User: A leucine, the last of three in a row, ends the chain of my target, a CSD domain-containing protein. How does this nanobody meet it?

Target: MARMRGTVAYFSEAKGYGFIRPDDGSTQLYVDARSVESGGVFQTLADGERVEFDVTNGRKGPEAVNVTILLL

Starting nanobody: QVQLVESGGGLVQAGGSLRLSCAASGFTVSNSNMAWFRRAPGKEREFVAAIGYVRDRTYYADSVKGRFTISRDHAKNTVSLQMNSLRPEDTAVYYCAALITYYGSGNGVYDEVYWGQGTRVTVSA

Here is the predicted structure of the unmutated complex.
Amino acid sequence: MARMRGTVAYFSEAKGYGFIRPDDGSTQLYVDARSVESGGVFQTLADGERVEFDVTNGRKGPEAVNVTILLL
Amino acid sequence: QVQLVESGGGLVQAGGSLRLSCAASGFTVSNSNMAWFRRAPGKEREFVAAIGYVRDRTYYADSVKGRFTISRDHAKNTVSLQMNSLRPEDTAVYYCAALITYYGSGNGVYDEVYWGQGTRVTVSA
């Protein structure tokens, strides 16, 4: 499936999760810290970062996975 | 009109240093992810370094970590690549790139990547 793009709406390192605002205007997506892919260092997200991700639709609803910071 | 112009390339002996500069016009580097890529003769373009606009977070290819440093100058609207301990395998054309996000009226968000013309770096043995 095509990857989606969005902007980090909120992310807490302390809590280990956050939310992404998709570019298509759909409902914000939960993102677990463990779903953020490493770029060669310990990876976290910061509010306002542009990201690319896949959406998985499990029992608990939609969630962003394989999240990478959109460098280019 | 978006434009990226690289400078600072040239011929240098192995072990030497060069500082590349990328001057941006038509947008503010403060709002963009900026990167350096390189293309060696007969090879595909490869990632060198990037600096994100959020917190100026930096990224480096393993082959250049510890030797190259990317930096951003908001006042001059430039991005630089300091290259130390140069090796012959660093010989390439170096390209500056920018990811610019456009917020369209109403409902469009899209990203566009812009490239400079490149500056040639030759590292002699």

Expert: Numbering sequentially along each chain, that is target L72, nestled among binder A35, F37, A97, L99 and V113. All structures and outcomes here are a model's predictions, plausible but unmeasured. Each mutant is compared with the template, the best design so far.

User: Does S32A/L99M make this binder stickier?

Expert: Yes, it is predicted to be stickier, and becomes the template. Methionine keeps leucine's contacts with target L70, L71 and L72 and also reaches R50. Binder position 32 has no lasting contact either way, but neither edit can be credited alone.

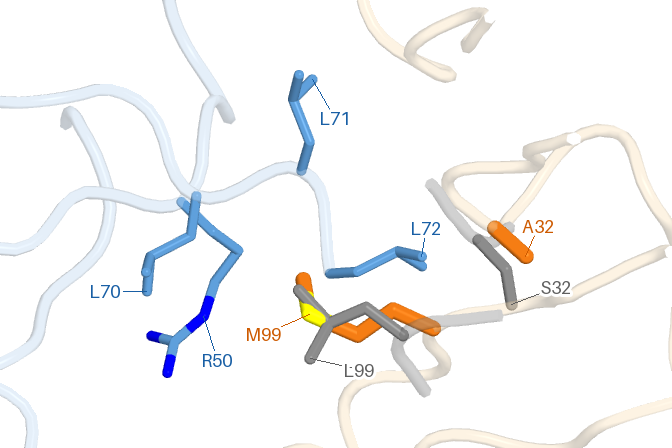
S32A/L99M with target R50 and L70 to L72, showing old side chains in gray, new in orange and target residues in blue. In every panel, a dashed line is a polar contact in that particular model; the text counts only contacts that most of the models share.

User: What's the binding outcome of V54F/N107R?

Expert: A predicted reduction. Valine rests against target G48 and E49, whereas phenylalanine meets D47 and G48. Binder position 107 loses its faint touch on target D23, and binder R55 its salt bridge to target E13. Either edit could be responsible.

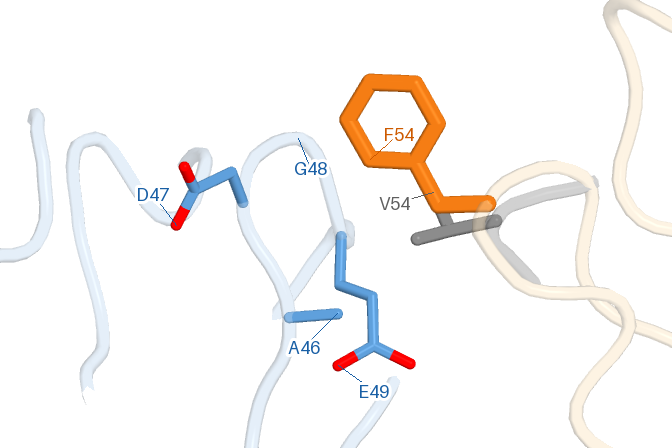
V54F with target A46 to E49.

User: Where does V109T land relative to the template?

Expert: Above it in the predictions, so it carries forward. Threonine, valine's polar lookalike, still lies against target D23, and their backbones now hydrogen-bond. Binder T101 also gains a hydrogen bond to target R50. These gains may outweigh binder M99 leaving target L70.

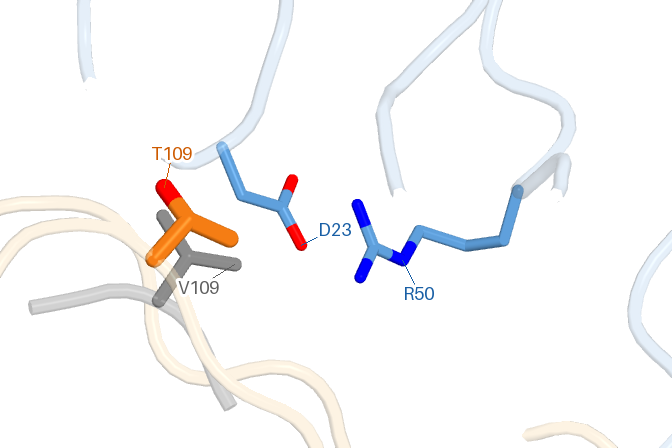
V109T with target D23 and R50.

User: What's the verdict on G52T?

Expert: Favourable: predicted binding improves, and the template adopts it. Glycine makes no stable contact, while threonine grazes target I69, L70 and L71. It may fill a gap or stiffen CDR2, but contacts with target G48 and R50 are lost elsewhere, leaving the cause unclear.

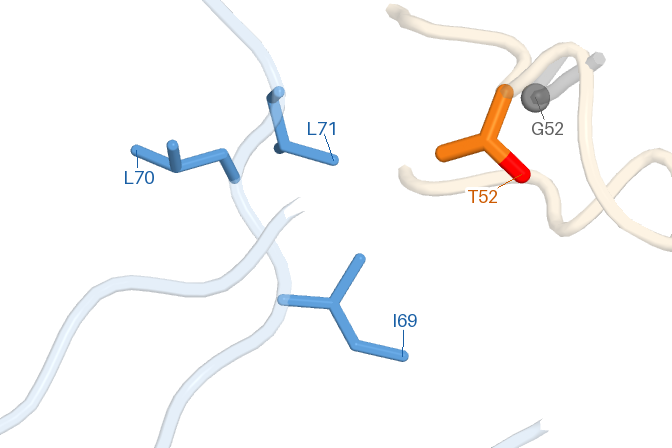
G52T with target I69, L70 and L71.

User: Say whether T101P hurts or helps binding.

Expert: It hurts, the model says. Threonine leans on target R50 and hydrogen-bonds to it. Proline has no hydroxyl and only brushes that arginine, which probably explains the loss.

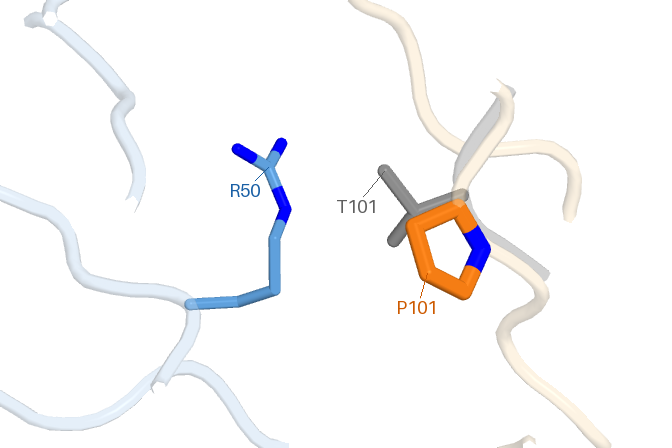
T101P with target R50.

User: Does R55S strengthen the binder's hold?

Expert: No, computed binding gets weaker. Arginine forms a salt bridge with target E13 and lies against A46. Serine trades both for a hydrogen bond to target E49. Although its neighbours gain contacts, it seems too short to cover this patch.

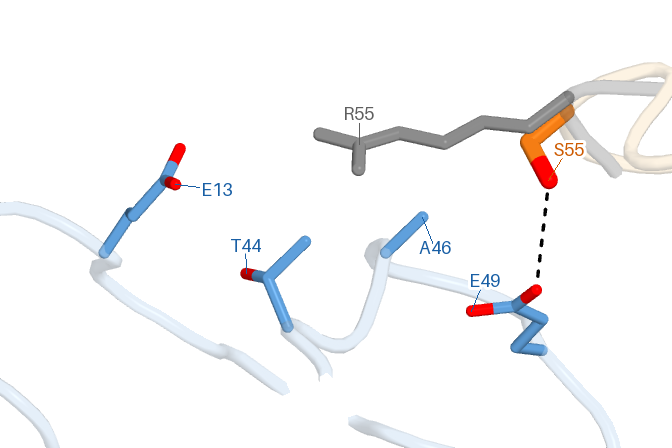
R55S with target E13, A46 and E49.

User: Does D111W make the binder stickier?

Expert: No, it is expected to be far less sticky. Aspartate pairs with target R5 and R50, despite the like charge of target D23 nearby. Bulky, neutral tryptophan cannot form those salt bridges, a likely cause, though the mutant cannot be placed reliably on the target.

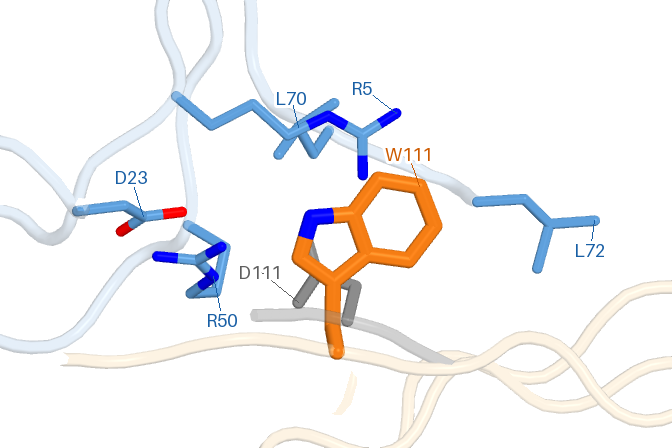
D111W overlaid on the template's pose, with target R5, D23 and R50.

User: What's the binding outcome of N33A/M99F?

Expert: A large predicted reduction, with no trustworthy bound arrangement. Binder N33 hydrogen-bonds to the backbone of target L70 and L71, which alanine's side chain cannot do. A rigid phenylalanine might also crowd target L72 where flexible methionine fits. The two effects cannot be separated.

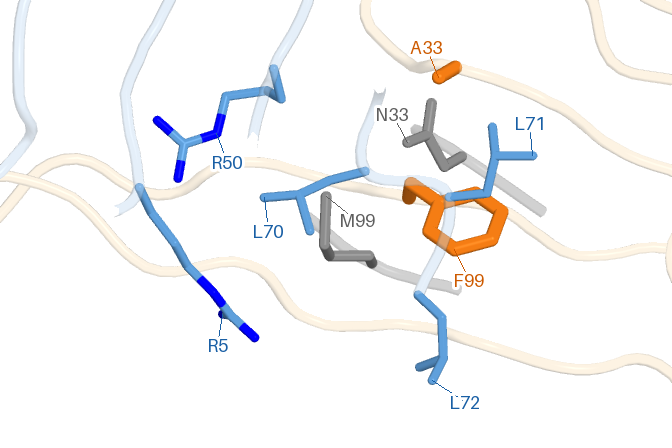
N33A/M99F with target L70, L71 and L72.

User: Where does A50L land relative to the template?

Expert: Far below it, as modelled. Both side chains touch target L71, but with leucine the binder shifts. Its A35 and F37 leave target L72, and its N33 loses the hydrogen bond to target L71. The extra bulk apparently pries the target's tail from its seat.

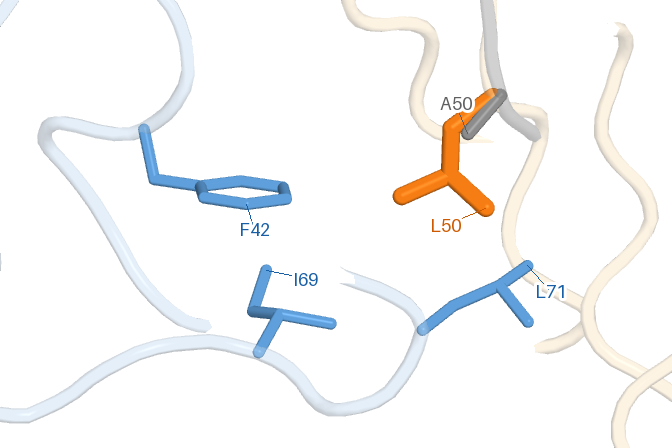
A50L with target F42, I69 and L71, the old binder overlaid on the new pose.

User: What's the verdict on V54K?

Expert: Unfavourable, with weaker predicted binding. Lysine keeps valine's contact with target E49, without forming a salt bridge, and adds G48. Binder Y53 also gains a hydrogen bond to that glycine's backbone, so the contacts don't explain the decline.

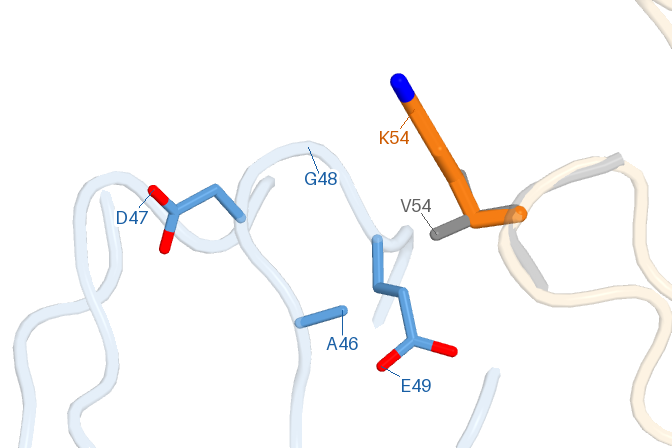
V54K with target G48 and E49.

User: Say whether R55F/R57M hurts or helps.

Expert: It hurts predicted binding greatly. Binder R57 forms a salt bridge with target E49, hydrogen-bonds to the T44 backbone and rests on I69, whereas methionine merely skims E49. Phenylalanine at 55 keeps target A46 but loses E13. Removing two positive charges facing glutamates is plausibly costly, though each edit's share is unknown.

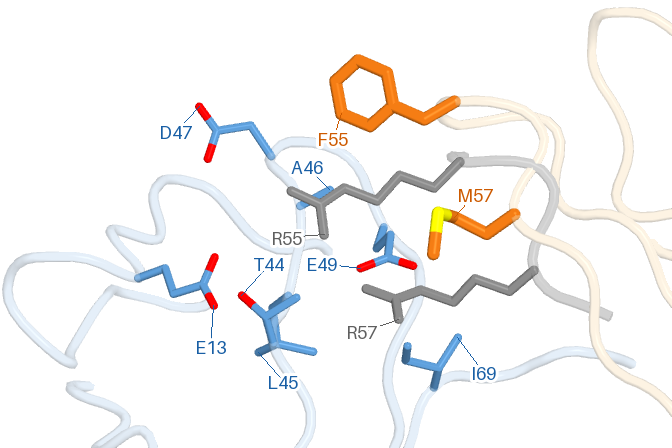
R55F/R57M with target E13, T44, A46, E49 and I69.

User: Does M99R strengthen the hold?

Expert: No, modelled binding weakens. Arginine retains methionine's contact with target L72, and also touches L70 and hydrogen-bonds to its backbone. However, it brings positive charge close to target R50 in a greasy setting, which may cancel those gains.

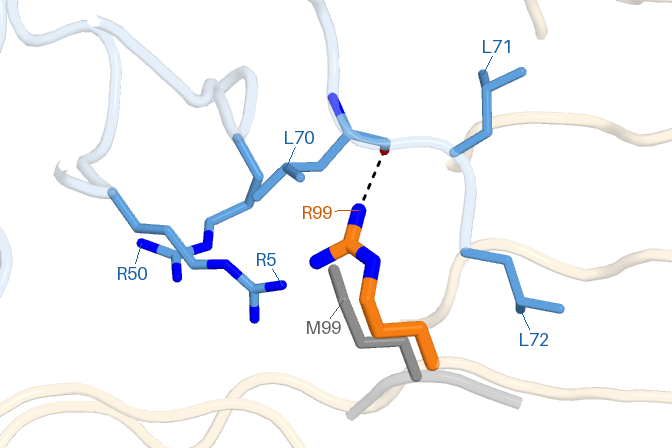
M99R with target R50, L70 and L72.

User: Does M99E make the binder stickier?

Expert: No, far less sticky by prediction. No dependable complex emerges, so there are no new contacts to read. Since both charges fare worse than methionine, the space beside target L72 probably prefers a nonpolar side chain.

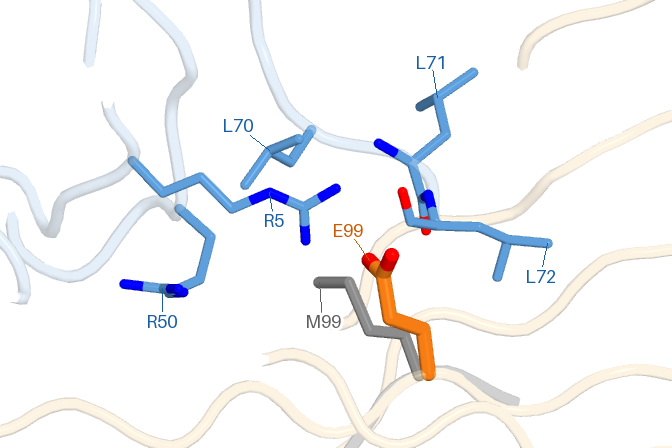
M99E overlaid on the template's pose, with target R50 and L72.

User: What's the binding outcome of Y59F?

Expert: No meaningful shift is predicted, so tyrosine stays. The ring still meets target L71 and adds F42 and I69. The hydroxyl looks dispensable, and the added contacts bring no clear benefit.

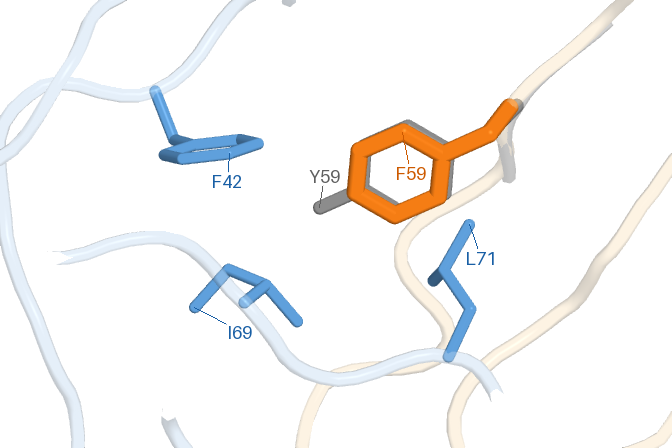
Y59F with target F42, I69 and L71.

User: Where does R55L/T58I land?

Expert: On par in the model, leaving the template unchanged. Leucine loses the salt bridge to target E13 but still covers A46, while binder position 58 has no lasting contact either way. Set beside R55S, this suggests covering target A46 matters more than charge, unless T58I compensates.

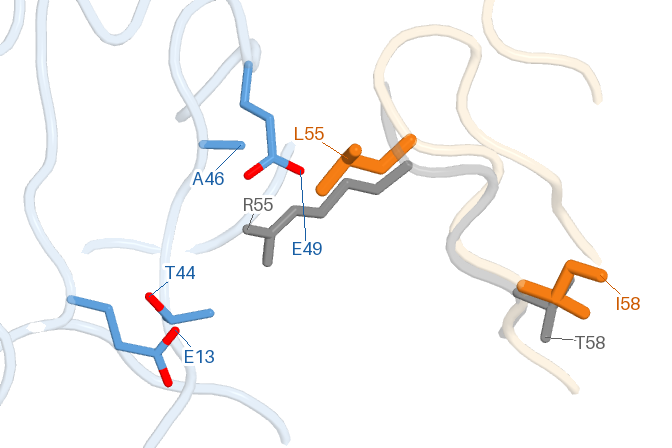
R55L/T58I with target E13 and A46.

User: What's the verdict on M99K/V113I?

Expert: Unfavourable, with weaker binding expected. Both positions still touch target L72, but lysine puts a like charge near target R50. That echoes M99R, although the larger isoleucine may contribute.

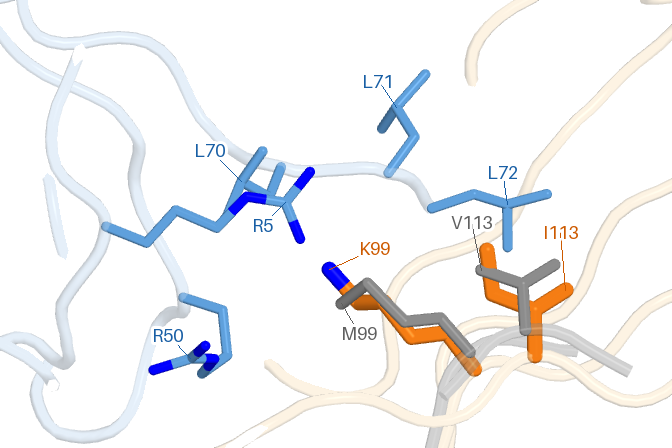
M99K/V113I with target R50 and L72.

User: Which design comes out best, and what does this target want?

Expert: The best carries S32A/G52T/L99M/V109T. It is predicted to bind far better than the start, with moderate confidence in its interface.

Final nanobody: QVQLVESGGGLVQAGGSLRLSCAASGFTVSNANMAWFRRAPGKEREFVAAITYVRDRTYYADSVKGRFTISRDHAKNTVSLQMNSLRPEDTAVYYCAAMITYYGSGNGTYDEVYWGQGTRVTVSA

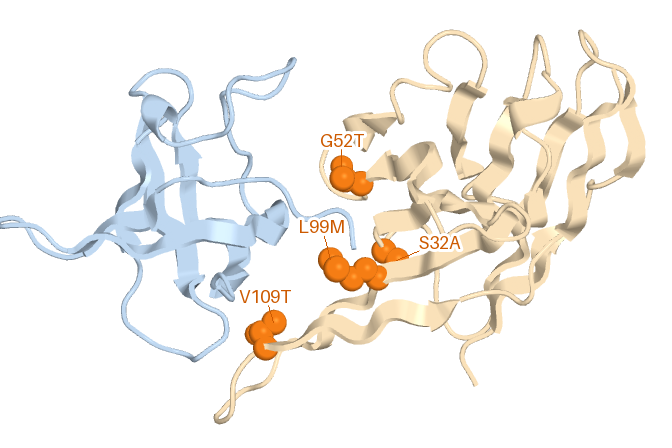
The final complex, with the target pale blue, the binder pale orange and changed side chains as orange spheres.

The predictions favour a nonpolar cradle for the target's tail: binder A35, F37, A97, M99 and V113 around target L72, and binder F47, a small A50 and an aromatic ring at 59 against target L71. Binder N33 holds the tail's backbone.

Around that cradle, they favour matched polar partners: binder D111 with target R5 and R50, binder T101 with target R50, and binder R57 with target E49. Threonine suits binder positions 52 and 109, valine suits 54, and 55 appears to need enough length to cover target A46.

On the binder, they argue against bulk at 50, either charge at 99, and giving up the polar side chains at 101 and 111. The same caution applies less certainly to 33 and 57, which change only in paired edits.